# Mutating an antibody Fv against a PadR-family regulator

The target is a PadR-family DNA-binding transcriptional regulator from Bacteroidota.

Target sequence: MYSKELLKGTLSVIVLNILAENGRMYGYEIFQKVKELSDGKILLKDGSLYPALQKMKKEGLLTCEEVYIGKRIRKYYLLTKKGKEEKVHYLEELQDFIATISKVINPQLKIS

Starting Fv, numbered sequentially along each chain: VH: QITLKESGPTLVKPTQTLTLTCTVSGFSVSSATIHWIRQPPGKALEWLGVIWPGGNKFYNAAFMSRLTITKDNSKNQVVLTMNNMDPVDTATYYCARELSSGLALDYWGQGTLVTVSS VL: DIQMTQSPSSLSASVGDRVTITCKASQDIKKLLAWYQQKPGKAPKLLIYDASKRHTGVPDRFSGSGYGTDFTFTISSLQPEDIATYFCQQLRKMPFTFGQGTKLEIK

Predicted starting complex, target first:
């Protein structure tokens, strides 16, 4: 499991990519997909996932639709047009960041 | 190729418990949402309930006193149990997968006709 | 529960005709509506979701529209293989109820 500090700053890209690949999802589905794809190493608990979703919604990257499960409302999230466009940029930036950090930590290590 | 297949008894006596198994292929029930639906002969489809990837469930109130939905991730199966069957429960029973890009049921099993009679 | 009312209950049309089927929801379901095709003895097949989006592999002649409570499903040019019963389903509020169906026949 990765520390909260290590995961901070990558959460938006992770959520953008998950929603782009899977479409409409509610919070638990996002959590489960990330857990599955990371072999359990990334766990987006309520304390980190929902604040990130709210921030991304405020920035116009995603919207939500409400579905009633009995008396409760479940929010499904999906990318806006802006979110789909920004995903590509954010993903390229993260990939470049990872390659750069690898060089800083171990200057003899090459990342292809 | 994505498939779902319902299996179980086709004839059940009144008051007995029905158990149907939905076996899926081409995807994992551990990451899918599965619904149960039935169709009485010549009548509209009736939504029975749903089980989510995490094992949470929600049942149609009309059936919830008699209905249980469970799953076995290792066997890639979802199981419907309905107690106290009555002739009015005669129907074709379907399991179906929830579409991940929007709310809908994108793949259905072929269905199994369950007849409840003496 | 949200009731879904389809009309007409049955319809007879010729090959090449434009066919229109409607669904009315008893409550606002926004765009959370799906359309299915069910051929005799077969399971339903998803055609349209989110009121207007075609599912993968569904021919262009099938379309849907609507928002709120009134929804329309259209076959732009009826083909012989389109003989089936068509159902709508709302996905706004569980239980996810279905319309009664529209049986489509060829003249």
């Amino acid at each position: 499991m990765y520390s909260k500090e290590l995961l901070k700053g990558t959460l938006s890209v992770i959520v953008l990519n998950i929603l782009a690949e899977n479409g409409r999802m509610y919070g638990y589905e996002i959590f489960q997909k990330v857990k599955e794809l990371s072999d359990g190493k990334i766990l987006l608990k309520d304390g980190s996932l929902y604040p990130a979703l709210q921030k991304m919604k405020k920035e116009g990257l995603l919207t939500c639709e409400e579905v009633y499960i009995g008396k409760r409302i479940r929010k499904y999230y999906l990318l806006t047009k802006k979110g789909k466009e920004e995903k590509v940029h954010y993903l390229e930036e993260l990939q470049d960041f990872i390659a750069t950090i690898s060089k800083v930590i171990n200057p003899q290590l090459k990342i292809s | 190729q994505i498939t779902l297949k319902e299996s179980g008894p086709t004839l059940v006596k009144p008051t007995q418990t029905l158990t149907l198994t939905c076996t899926v292929s081409g995807f994992s029930v551990s990451s899918a949402t599965i619904h149960w639906i039935r169709q009485p002969p010549g009548k509209a489809l009736e939504w029975l309930g749903v089980i989510w990837p995490g094992g949470n469930k929600f049942y149609n109130a009309a059936f919830m006193s008699r209905l249980t939905i469970t799953k076995d991730n290792s066997k890639n199966q979802v199981v419907l149990t309905m107690n106290n069957m009555d002739p009015v429960d005669t129907a074709t029973y379907y399991c179906a997968r929830e579409l991940s890009s929007g709310l809908a049921l994108d793949y259905w099993g072929q269905g199994t006709l369950v007849t409840v009679s003496s | 529960d949200i009731q879904m009312t389809q009309s007409p209950s049955s319809l007879s049309a010729s090959v090449g005709d434009r066919v229109t089927i409607t669904c009315k929801a008893s409550q606002d379901i926004k765009k959370l509506l799906a359309w299915y095709q069910q051929k005799p003895g077969k399971a339903p097949k998803l055609l349209i979701y989110d009121a207007s989006k075609r599912h993968t592999g569904v021919p262009d002649r099938f379309s849907g529209s609507g928002y709120g409570t009134d929804f329309t499903f259209t076959i732009s040019s009826l083909q012989p293989e389109d003989i089936a019963t068509y159902f709508c389903q709302q996905l706004r509020k569980m239980p996810f109820t279905f319309g009664q169906g529209t049986k489509l026949e060829i003249k």

Every structure, gain, loss and tie described here is computed rather than measured.

## Round 1: Light-chain Asp50

If tryptophan is introduced in place of light-chain Asp50, binding is predicted to weaken. In the parent sequence, this CDR-L2 aspartate forms a salt bridge with target Arg24, which a bulky, neutral ring cannot replace. That loss is a likely cause, although the variant cannot be reliably placed on the target.

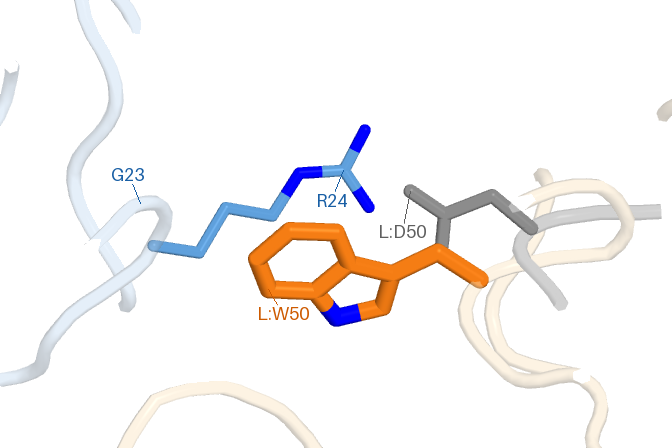
Tryptophan (orange) in place of light-chain Asp50 (gray), with target Gly23 and Arg24 (blue). In every panel, a dashed line is a polar contact in that particular model; only those that persist from model to model count as bonds in the text.

## Round 2: Heavy-chain Trp52

When introduced into CDR-H2, phenylalanine in place of heavy-chain Trp52 impairs predicted binding. The tryptophan lies against target Tyr26, Ile69 and Arg74. The variant yields no dependable structure, but a single ring may be too small to span all three.

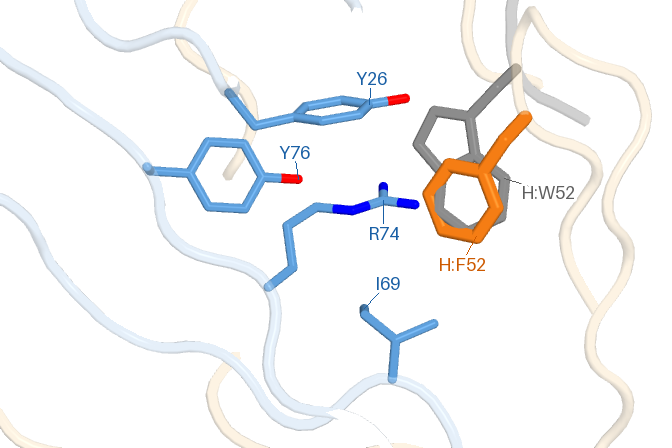
Phenylalanine in place of heavy-chain Trp52, with target Tyr26, Ile69, Arg74 and Tyr76.

## Round 3: Light-chain Met94

Carrying alanine in place of light-chain Met94, the binder is expected to attach more firmly. This CDR-L3 position keeps its backbone-to-backbone hydrogen bond with target Tyr68 and gives up its contact with target Ile69. Lost packing does not explain a gain, though a smaller side chain may let the backbones pair more comfortably. Ala94 joins the parent sequence.

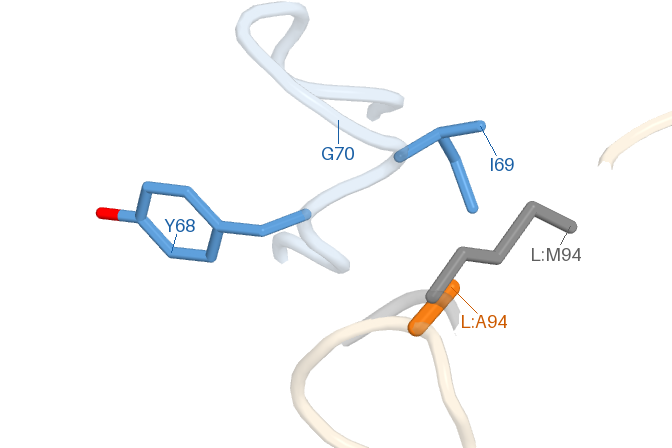
Alanine in place of light-chain Met94, with target Tyr68, Ile69 and Gly70.

## Round 4: Heavy-chain Gly54

Judged against the parent sequence, threonine in place of heavy-chain Gly54 confers little change in predicted binding. The CDR-H2 glycine only grazes target Tyr28, whereas threonine rests against it. The extra contact brings no clear advantage, and glycine stays.

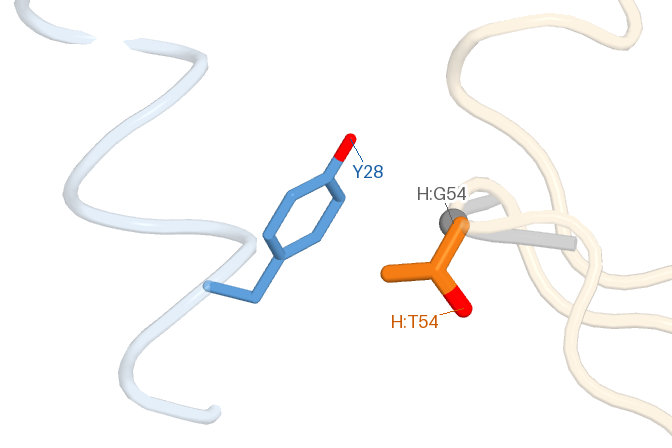
Threonine in place of heavy-chain Gly54, with target Tyr28 and the old binder overlaid on the new pose.

## Round 5: Light-chain Lys93

Of the parent sequence and the variant with leucine in place of light-chain Lys93, the better predicted binder is the parent. This CDR-L3 lysine leans on target Tyr68. A shorter, branched side chain may cover that ring less well, but the variant's geometry is too uncertain to tell.

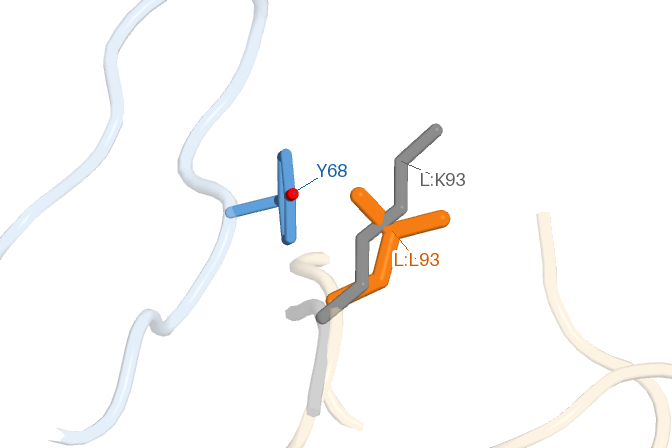
Leucine in place of light-chain Lys93, with target Tyr68.

## Round 6: Heavy-chain Leu103

As far as predicted binding goes, glutamate in place of heavy-chain Leu103 is strongly detrimental. In the current parent, this CDR-H3 leucine sits against target Arg24. An acid might seem a natural partner for arginine, and without a trustworthy model of the variant, the contacts leave the large loss unexplained.

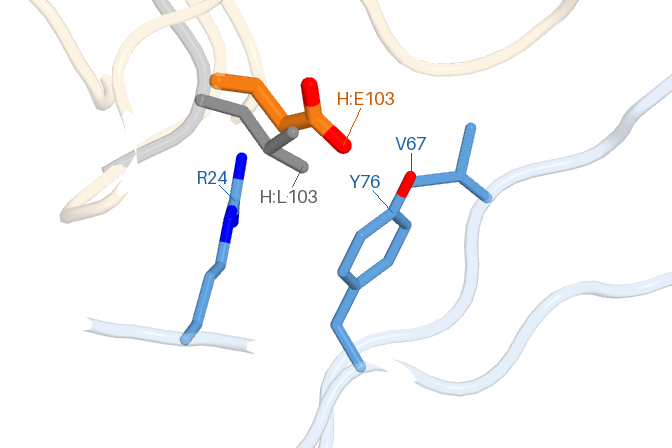
Glutamate in place of heavy-chain Leu103, with target Arg24, Val67 and Tyr76.

## Round 7: Heavy-chain Asn56

If glutamate is introduced in place of heavy-chain Asn56, binding is predicted to improve. The CDR-H2 asparagine has no lasting contact, while glutamate forms salt bridges with target Arg72 and Arg74. Pairing an acid with this positive patch probably accounts for the gain, and Glu56 is carried forward.

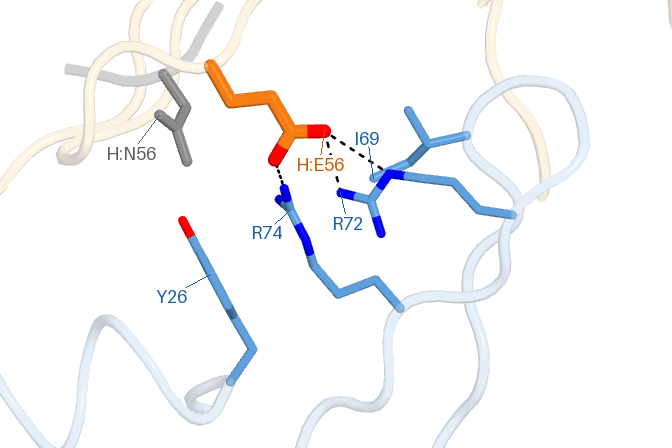
Glutamate in place of heavy-chain Asn56, with target Tyr26, Ile69, Arg72 and Arg74.

## Round 8: Light-chain Lys30

When introduced into CDR-L1, arginine in place of light-chain Lys30 has little effect on predicted binding. Lysine has no consistent partner here, whereas arginine lies against target Glu65 and forms a salt bridge with it. Light-chain Leu32 also comes into contact with Glu65, but light-chain Lys31 loses its own bridge to that residue. One ion pair seems simply to replace another, and the mutation is not kept.

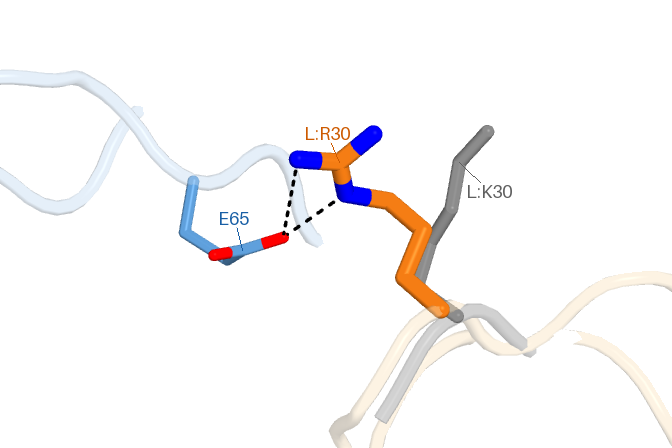
Arginine in place of light-chain Lys30, with target Glu65.

## Round 9: Light-chain Ile29

Carrying valine in place of light-chain Ile29, the binder is expected to attach about as firmly as before. Neither residue engages the target consistently from this CDR-L1 position, so removing one carbon plausibly matters little. Isoleucine remains.

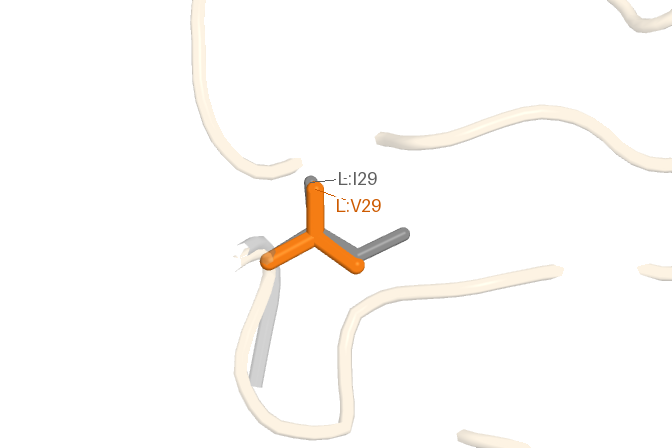
Valine in place of light-chain Ile29, with no target residue near enough to draw.

## Round 10: Light-chain Lys93

Judged against the parent sequence, tryptophan in place of light-chain Lys93 confers no clear change in computed binding. Both side chains rest on target Tyr68. Given leucine's result, this suggests that reach matters more here than charge or hydrophobicity alone. Lysine is retained.

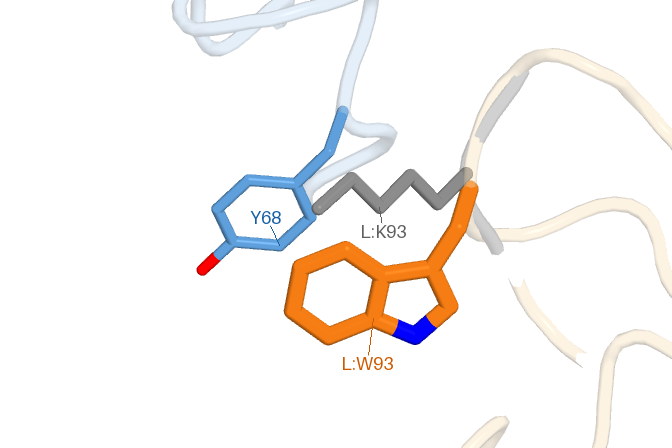
Tryptophan in place of light-chain Lys93, with target Tyr68.

## Round 11: Heavy-chain Leu103

Of the parent sequence and the variant with aspartate in place of heavy-chain Leu103, neither is clearly the better predicted binder. Leucine now touches target Arg24 and Tyr76. Aspartate instead forms a salt bridge with Arg24, but sits near the like charge of target Glu65.

Other contacts shift too. Target Arg24 trades its salt bridge with light-chain Asp50 for one with heavy-chain Glu98, and is no longer near the positive light-chain Lys31. Heavy-chain Trp52 gains a hydrogen bond to target Tyr76, and heavy-chain Pro53 meets target Tyr26. Gains and losses appear to cancel, perhaps through an arrangement unavailable to the longer glutamate. Leucine stays.

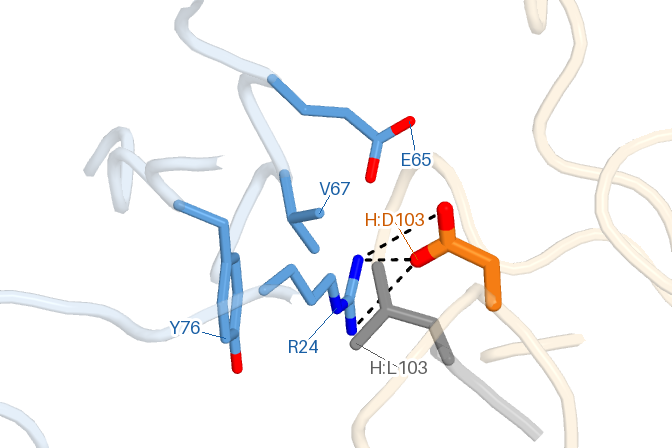
Aspartate in place of heavy-chain Leu103, with target Arg24, Glu65, Val67 and Tyr76.

## Round 12: Heavy-chain Gly102

As far as predicted binding goes, leucine in place of heavy-chain Gly102 is strongly beneficial. Glycine only brushes target Arg24, whereas leucine makes a backbone hydrogen bond to it. Nearby, heavy-chain Ser100 gains a backbone hydrogen bond to the same arginine, a hydrogen bond to target Glu29 and packing against target Tyr76. Replacing a flexible glycine may settle CDR-H3 into a shape that fits the target. Leu102 enters the parent sequence.

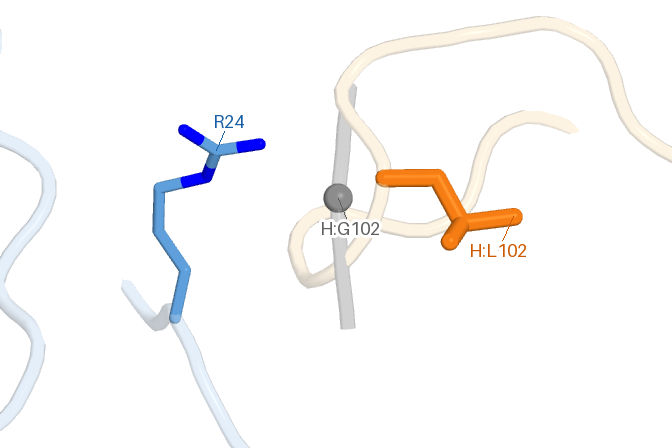
Leucine in place of heavy-chain Gly102, with target Arg24.

## Round 13: Heavy-chain Ser100

If glycine is introduced in place of heavy-chain Ser100, binding is predicted to weaken. The backbone hydrogen bond to target Arg24 survives, but the bond to target Glu29 and the contact with target Tyr76 disappear. Serine's small polar side chain therefore seems to contribute, and glycine may also loosen the loop.

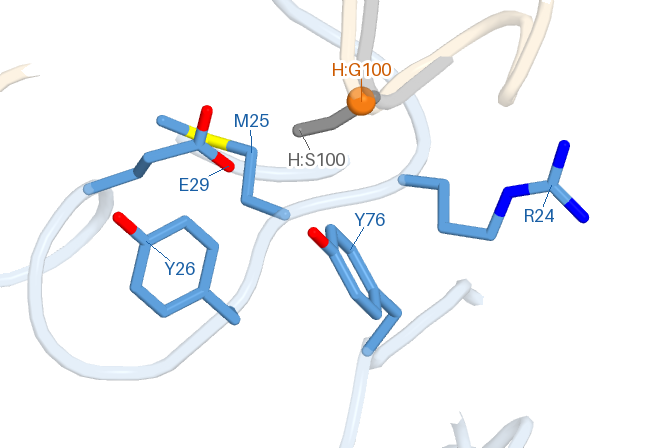
Glycine in place of heavy-chain Ser100, with target Arg24, Met25, Tyr26, Glu29 and Tyr76.

## Round 14: Light-chain Lys31

When introduced into CDR-L1, glutamate in place of light-chain Lys31 leaves predicted binding about the same. Lysine forms a salt bridge with target Glu65 but lies near the positive target Arg24. Glutamate loses the bridge and exchanges that repulsion for one with Glu65. Neither charge seems ideal beside this mixed pair, and lysine remains.

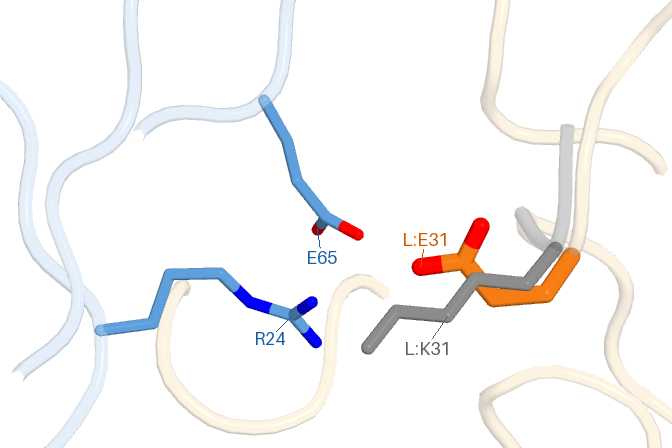
Glutamate in place of light-chain Lys31, with target Arg24 and Glu65.

## Round 15: Heavy-chain Phe58

Carrying histidine in place of heavy-chain Phe58, the binder is expected to attach with similar firmness. The CDR-H2 phenylalanine covers target Ile69 and Gly70, while histidine touches only Ile69. A ring against the isoleucine may be enough. The parent sequence is unchanged.

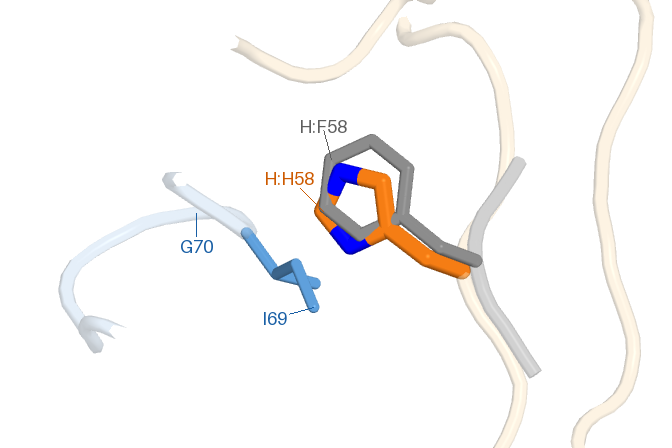
Histidine in place of heavy-chain Phe58, with target Ile69 and Gly70.

## Round 16: Heavy-chain Ser31

Judged against the parent sequence, lysine in place of heavy-chain Ser31 confers little change in modelled binding. The CDR-H1 serine makes no stable contact, while lysine reaches target Glu36 to form a salt bridge. Ion pairs exposed to water often add little, which may apply here. The mutation is not kept.

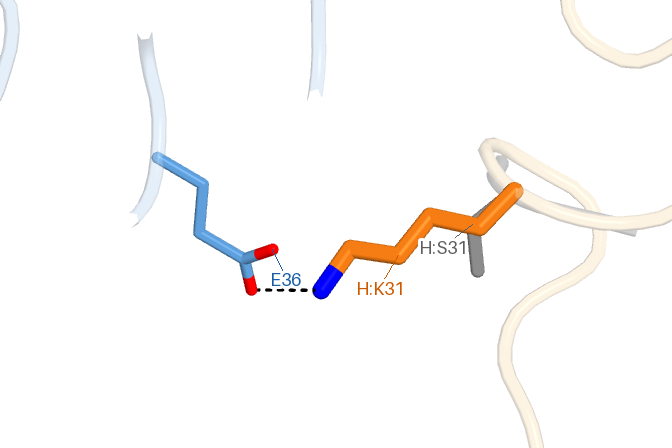
Lysine in place of heavy-chain Ser31, with target Glu36.

## What this target wants from a binder

The best design carries alanine in place of light-chain Met94, glutamate in place of heavy-chain Asn56 and leucine in place of heavy-chain Gly102. It is predicted to bind far better than the starting Fv, and its interface is modelled with confidence.

Final sequence: VH: QITLKESGPTLVKPTQTLTLTCTVSGFSVSSATIHWIRQPPGKALEWLGVIWPGGEKFYNAAFMSRLTITKDNSKNQVVLTMNNMDPVDTATYYCARELSSLLALDYWGQGTLVTVSS VL: DIQMTQSPSSLSASVGDRVTITCKASQDIKKLLAWYQQKPGKAPKLLIYDASKRHTGVPDRFSGSGYGTDFTFTISSLQPEDIATYFCQQLRKAPFTFGQGTKLEIK

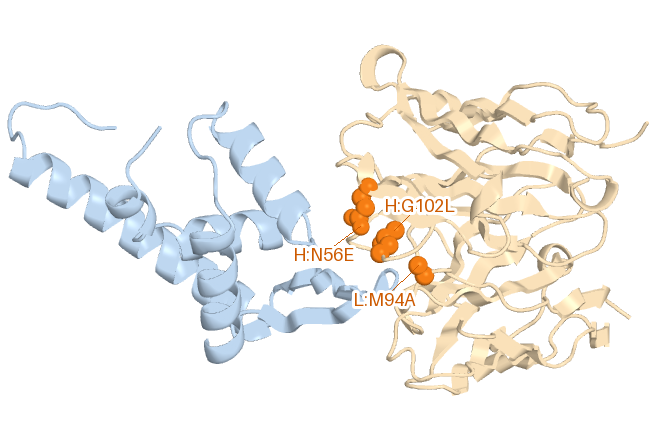
The final complex, with the target pale blue, the binder pale orange and the mutated side chains as orange spheres.

Around target Arg24, the predictions favor an acid at light-chain position 50 and backbone hydrogen bonds from heavy-chain residues 100 to 102. In that loop, they prefer serine to glycine at 100, where it reaches target Glu29 and Tyr76, and leucine to glycine at 102. Heavy-chain position 103 accepts leucine or aspartate.

Along target Glu66 to Tyr68, the favored design makes backbone hydrogen bonds through light-chain Arg92 and a small residue at 94. Light-chain Phe96 covers target Val67, and a long or broad side chain at light-chain 93 covers target Tyr68. Nearby, the predictions favor heavy-chain Trp52 and a ring at heavy-chain 58 against target Ile69, with an acid at heavy-chain 56 facing target Arg72 and Arg74.

They argue against glutamate at heavy-chain 103, a smaller ring at heavy-chain 52, tryptophan at light-chain 50 and leucine at light-chain 93. Extra contacts with target Tyr28 or Glu36, or a different partner for target Glu65, bring no clear predicted benefit.